The target is a YCII-related domain-containing protein from Streptomyces, possibly a single domain of it: MRLVYVAMTCKAAKPVTDPEVVNSALRWADHEHGALEHARIHMSRTGACAVLFINSRAPADAQDYCRKLVIQALDGEPALAGWSLSECTPLPSL

The starting binder was a nanobody of 112 residues: EVQLVESGGGLVQAGGSLRLSCVASGISIDELVVAWYRQPPGNERDWVATIVDDKLMYADSVKGRFTVSRDNAKNTLYLQMNSLEPEDTATYYCWDPLRNIWGQGTLVTVSS

Predicted structure:
Amino acid sequence: MRLVYVAMTCKAAKPVTDPEVVNSALRWADHEHGALEHARIHMSRTGACAVLFINSRAPADAQDYCRKLVIQALDGEPALAGWSLSECTPLPSL
Amino acid sequence: EVQLVESGGGLVQAGGSLRLSCVASGISIDELVVAWYRQPPGNERDWVATIVDDKLMYADSVKGRFTVSRDNAKNTLYLQMNSLEPEDTATYYCWDPLRNIWGQGTLVTVSS
């Protein structure tokens, strides 16, 4: 199991507050590999952050996989328009 | 202020058991993503186990031997370690990656 921290920011005046919107977008983006075992999502006024739990079905570079996953999820969900990836860090981050 | 404090480490013979504790303060343990990591002497920190949203996940090297649990009333995360092997010798840490908060670590030494 590989863990990756991601942060997403939104400049919209009325940001999404329901973490299921983000979770559904991530699950959709992961459809080809089924590598996202779990996502723990924390919503904020300016976006969200998450810990992504990546199993062995993903390519060897979990950070690169997660970066692409999040970008695709944000592009594929109209409710997340204007959101962007601001951080993608493999864990542990020291 | 959010703090994590590990305890319960010590010297144990191979085949023995220990229970580690991670006590959270300044936040409820059920609001944290808390993972157990370990750092063997001279090596990098490795993921051991996580409990998140009632999902239990374990590294393959500890699966079947280690069990994570929590006690919300005591604001504490536990790592029950059974059938310990010398390769389990490490400093064990609990960690909240969302807040980037580490505990101080607790040393476990498994002798043959």

The site lay mostly on the target's strands, which presented hydrophobic L3, V51 and F53 along with Y5, C49, A50, T89 and the polar or charged H38, R40, H42 and E87. Loops added M1, L91, P92 and L94. All structures and outcomes here were computed, and none was measured. Numbering runs sequentially along each chain, without an antibody scheme. Each step made substitutions in the binder's working design, the best found up to that point.

The first step made L98->M, R99->F and N100->P in CDR3, and predicted binding improved on the start. The starting nanobody could not be placed reliably on the target, whereas now M98 rested against target C49. Neither F99 nor P100 held a consistent contact. A more hydrophobic loop may have suited the site, but no single substitution could be credited. All three were carried forward.

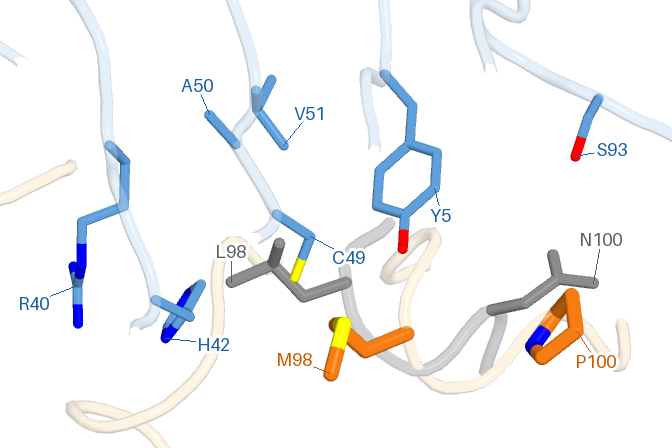
L98->M and N100->P near target Y5, R40, H42, C49, A50 and V51, with old side chains in gray, new ones in orange and target residues in blue. Each close-up shows one of several predicted models, with close polar atoms joined by dashes; the description keeps to bonds found in a majority of the models.

Carrying P97->Y, M98->L and P100->R, the binder was predicted to bind better, and this became the working design. P97 had touched target Y5 and L91, while Y97 reached L3, V51, L91 and P92 and hydrogen-bonded to the P92 backbone. The restored L98 spread from target C49 to H42, A50 and V51. R100 lay along target Y5 and L91 and formed a salt bridge with E87. The whole pose also shifted, bringing binder V33 onto target F53, and binder W47 and M57 onto target L94.

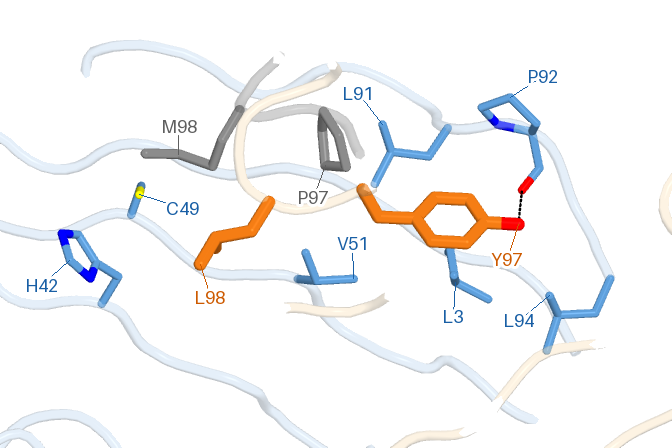
P97->Y and M98->L beside target L3, H42, C49, V51, L91 and P92.

With Y97->K, predicted binding deteriorated sharply. Lysine still touched target L3 and L91, but gave up V51, P92 and the hydrogen bond, and binder R100 slipped off target L91. A flexible chain ending in a charge was probably a poor replacement for a broad ring on this nonpolar patch. Y97 stayed.

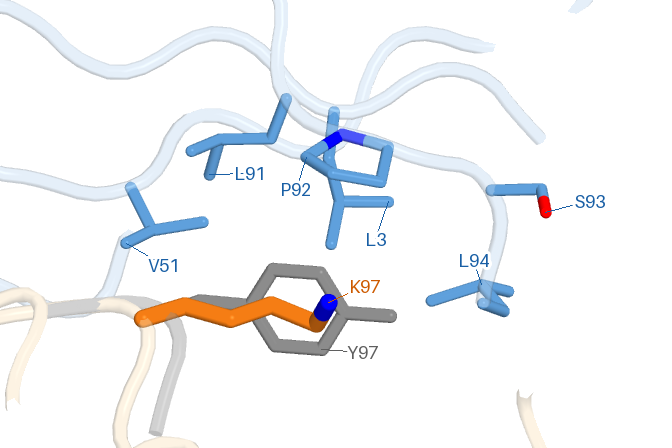
Y97->K with target L3, V51, L91 and P92.

The next step combined V33->T in CDR1, M57->L in CDR2 and L98->V, a predicted regression from the working design. T33 kept target R40 and gained a hydrogen bond to H42, but left V51 and F53. L57 only grazed target F53 and L94. The shorter V98 retained target H42 while losing C49, A50 and V51. The new hydrogen bond apparently could not pay for the lost hydrophobic contact, and the set was dropped.

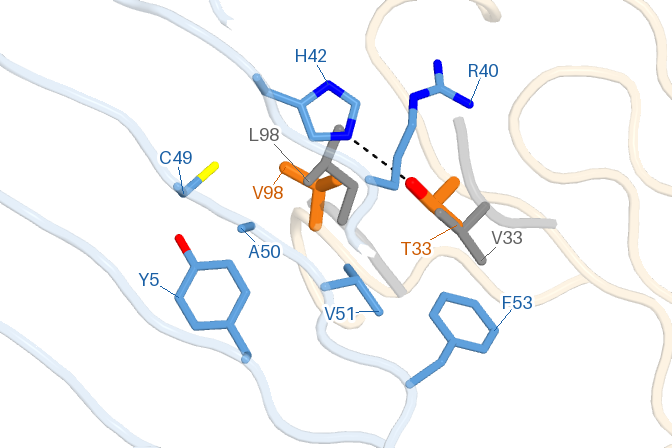
L98->V and V33->T among target R40, H42, C49, A50, V51 and F53.

Given I29->L, Y97->M and F99->L, the binder was impaired in predicted binding. Position 29 in CDR1 had no lasting contact with either side chain. M97 covered target L3, V51 and L91 but missed P92 and its backbone, and L99 lost the contact that F99 had by then made with target H42. Removing either ring could have contributed, and both were kept.

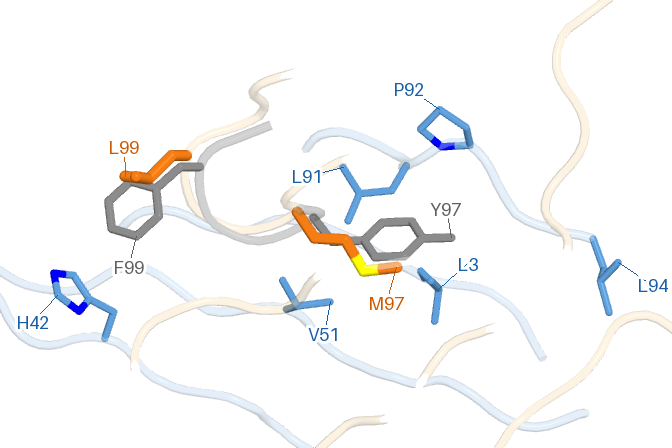
Y97->M and F99->L near target L3, H42, V51, L91 and P92.

For R100->Y, modelled binding fell far below that of the working design. Tyrosine touched the same target Y5 and L91 as arginine, but a neutral ring could not form the salt bridge with E87. Binder V33, Y97 and L98 also lost contact with target F53, P92 and C49, respectively. Covering the surface seemed insufficient without the charge pair, and R100 remained.

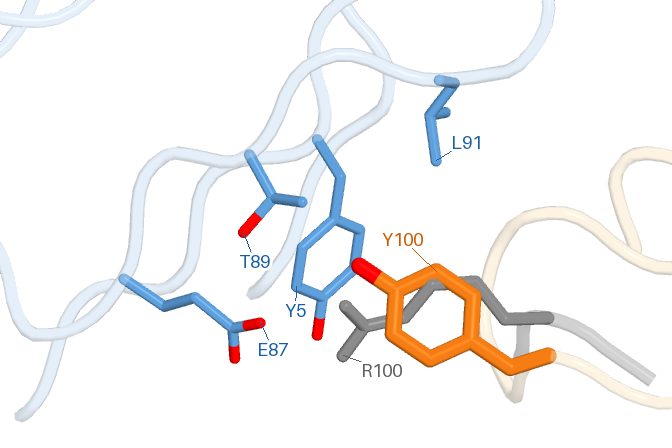
R100->Y with target Y5, E87, T89 and L91.

V52->W in CDR2 gave a predicted improvement and was carried forward. Valine had touched target H38 and F53, and tryptophan kept both while extending to L94. Binder T50 also met target L94, although binder V33 left target V51. The large indole ring probably helped by spanning the surface between the strand residues and the loop leucine.

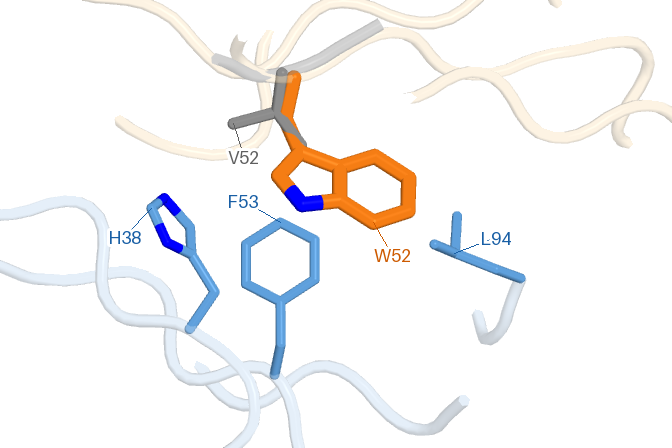
V52->W against target H38, F53 and L94.

Carrying W52->V, Y97->M and F99->L, the binder was expected to bind less well. V52 touched target H38 and R40 but neither F53 nor L94. M97 held only target L3 and V51, and L99 again came away from target H42. Binder Y37 gained a hydrogen bond to the target P92 backbone, which apparently did not offset the loss of the aromatic side chains. The working design stood.

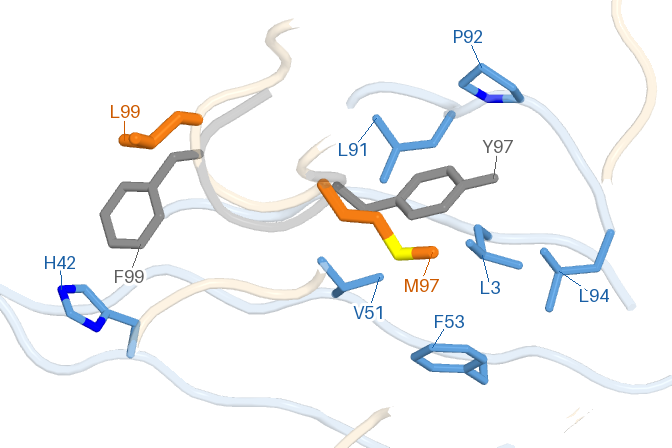
Y97->M and F99->L with target L3, H42, V51, F53, L91 and P92.

Under W52->V, Y97->D and R100->K, predicted binding worsened greatly and the set was discarded. No dependable pose remained, so there were no new contacts to compare with the old. Aspartate at 97 would have faced the nonpolar target L3, V51 and L91, a likely penalty. Lysine kept the positive charge at 100, but this combination could not show whether it would serve in place of arginine.

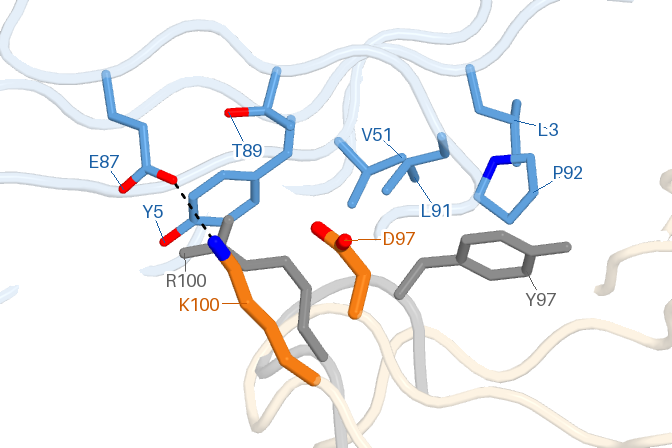
Y97->D and R100->K near target L3, Y5, V51, E87, L91 and P92.

R100->V alone was a large predicted regression, and arginine was retained. R100 had lain across target Y5 and L91 to pair with E87, whereas the valine variant had no reliable placement at all. A short, branched, neutral side chain offered neither the reach nor the charge, which plausibly explains the result.

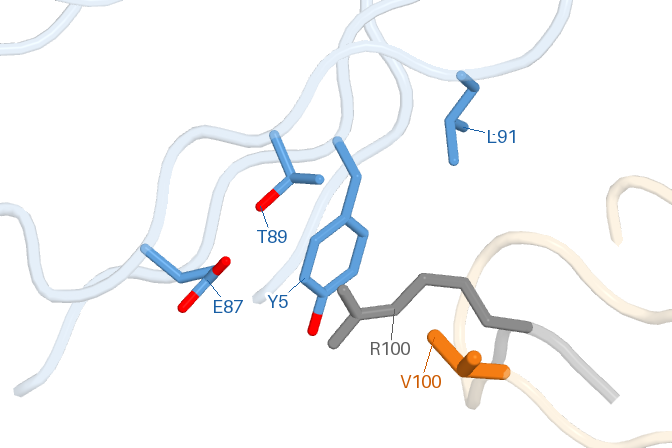
R100->V beside target Y5, E87, T89 and L91.

With only Y97->M, the binder was weaker in predicted binding. Methionine kept target L3, V51 and L91 but lost P92, even as binder W95 picked up target L91 and P92. This isolated a substitution seen earlier only in combinations. Its cost was milder than that of lysine, suggesting that nonpolar character did part of the job and tyrosine's shape added more. Y97 was kept.

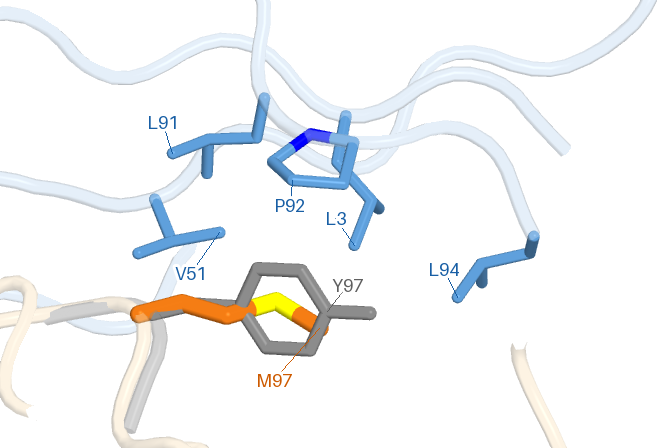
Y97->M with target L3, V51, L91 and P92.

For T50->W, D53->T and Y97->V, expected binding dropped steeply, and the binder no longer settled into a trustworthy pose. T50 had touched target L94, and D53 in CDR2 had made a hydrogen bond to target H38 and a salt bridge with R40. Crowding at 50, loss of charge at 53 or reduced hydrophobic cover at 97 could each have been responsible. None was adopted.

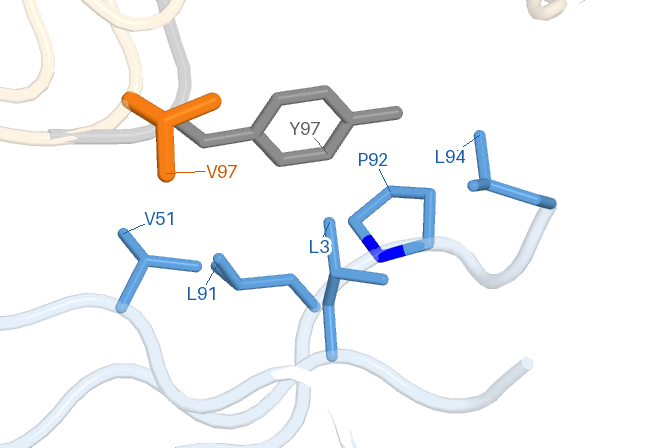
Y97->V near target L3, V51, L91 and P92.

R100->S was a predicted step down from the working design and was set aside. Serine made no stable contact, giving up target Y5, L91 and E87, and binder Y97 lost target V51 and P92. Like tyrosine and valine, it lacked the charge to pair with E87. The contacts did not explain why it cost less than they did.

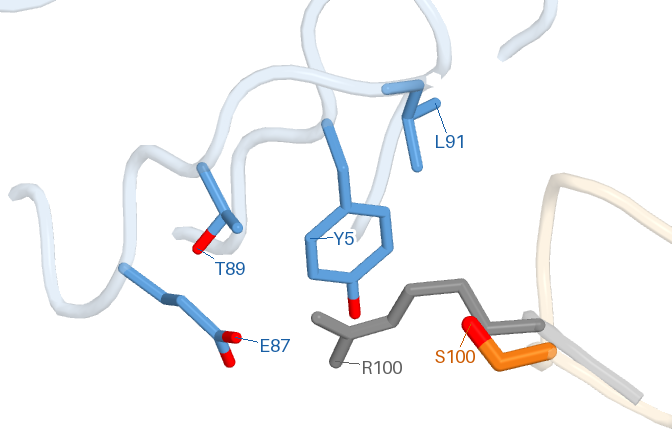
R100->S with target Y5, E87, T89 and L91.

Carrying M57->R in CDR2, the binder improved in predicted binding, and the substitution joined the working design. Arginine touched target L94 just as methionine had, presumably through the nonpolar part of its side chain. No salt bridge appeared, and binder Y97 lost target P92, so the contacts left the gain unexplained.

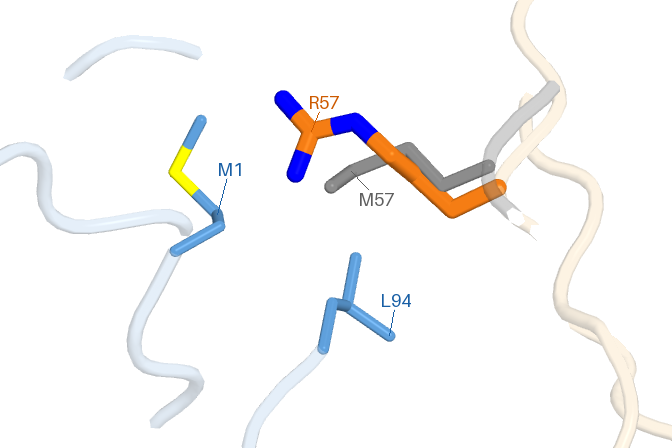
M57->R beside target M1 and L94.

With W52->V, R57->K and Y97->M, predicted binding deteriorated markedly. V52 kept target F53 but lost H38 and L94, and binder V33 left target F53. K57 and M97 touched the same target residues as their predecessors. Valine at 52 and methionine at 97 had each fared less well than the aromatic residue in single comparisons, so lysine could not be singled out. The working design was unchanged.

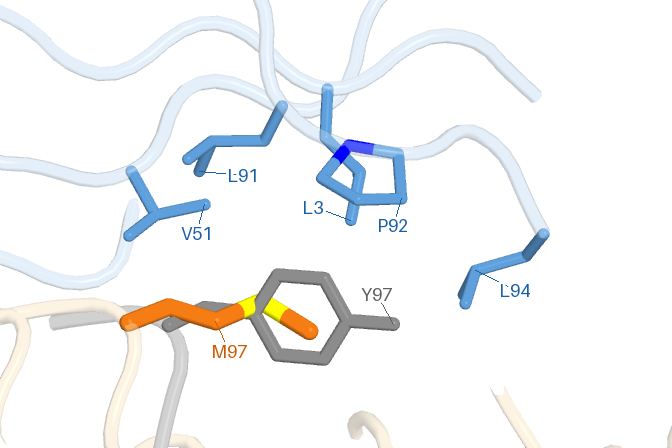
Y97->M among target L3, V51, L91 and P92.

I27->A in CDR1 was a predicted regression and was not kept. Isoleucine had only brushed target H42, and alanine made no persistent contact. Meanwhile the backbone of binder D30 gained a hydrogen bond to target R40, and binder Y97 regained target P92. These changes hardly accounted for the decline, though isoleucine may have supported the loop's shape.

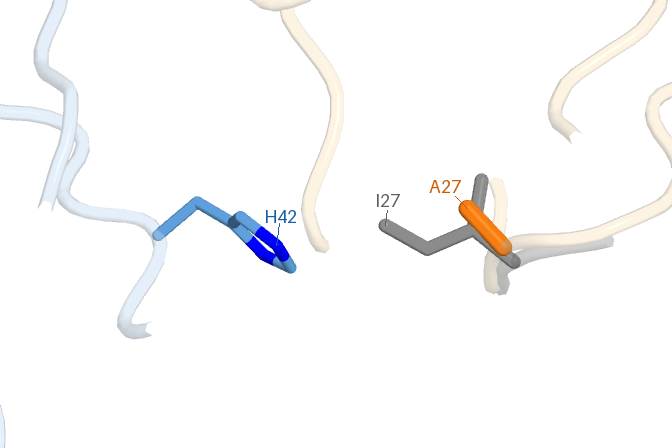
I27->A near target H42.

Given L32->A, also in CDR1, the binder was predicted to bind better, and the substitution was kept. Leucine had made no regular contact, and alanine only skimmed target R40. The backbone of neighboring binder E31, however, now hydrogen-bonded to R40. Binder D53 lost its salt bridge with R40 and its hydrogen bond to target H38, resting against H38 instead. Removing bulk perhaps let the loop sit more favorably.

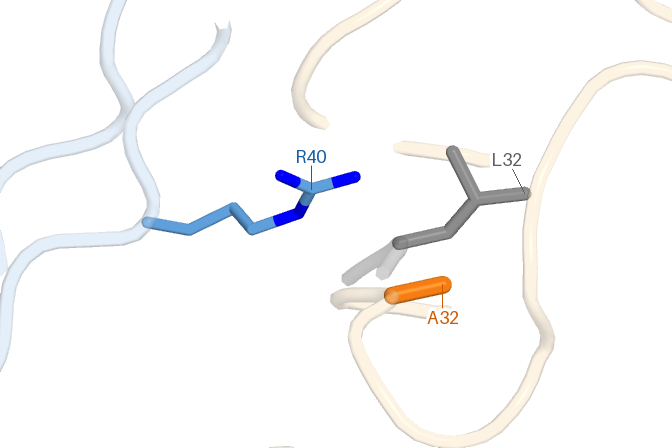
L32->A beside target R40.

That last working design was the best overall, with a confidently modelled interface and far better predicted binding than the start. It carried L32->A, V52->W, M57->R, P97->Y, R99->F and N100->R, with position 98 back at its original leucine.

Its sequence was: EVQLVESGGGLVQAGGSLRLSCVASGISIDEAVVAWYRQPPGNERDWVATIWDDKLRYADSVKGRFTVSRDNAKNTLYLQMNSLEPEDTATYYCWDYLFRIWGQGTLVTVSS

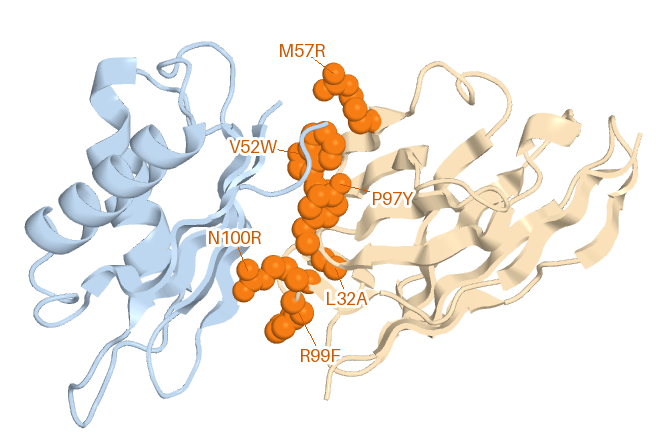
The whole final complex, with the target in pale blue, the binder in pale orange and side chains that differ from the start as orange spheres.

For this target, the predictions favor broad hydrophobic contact together with a well-placed positive charge. CDR3 carries much of the interface. The clearest preferences there are tyrosine at 97, over target L3, V51 and L91, and arginine at 100, lying along target Y5 and L91 to pair with E87. Leucine at 98, against target R40, H42, C49, A50 and V51, and phenylalanine at 99, against H42, also appear useful, though neither was tested alone.

Outside CDR3, the predictions favor a large aromatic at 52, with tryptophan spanning target H38, F53 and L94. Binder V33 against target R40 and F53, and binder W47 and T50 against target L94, extend that surface. Alanine at 32, isoleucine at 27 and arginine at 57 are also preferred, for less certain reasons. The changes to avoid, on these predictions, are a charged or smaller side chain at 97, a neutral one at 100, and a return to valine at 52.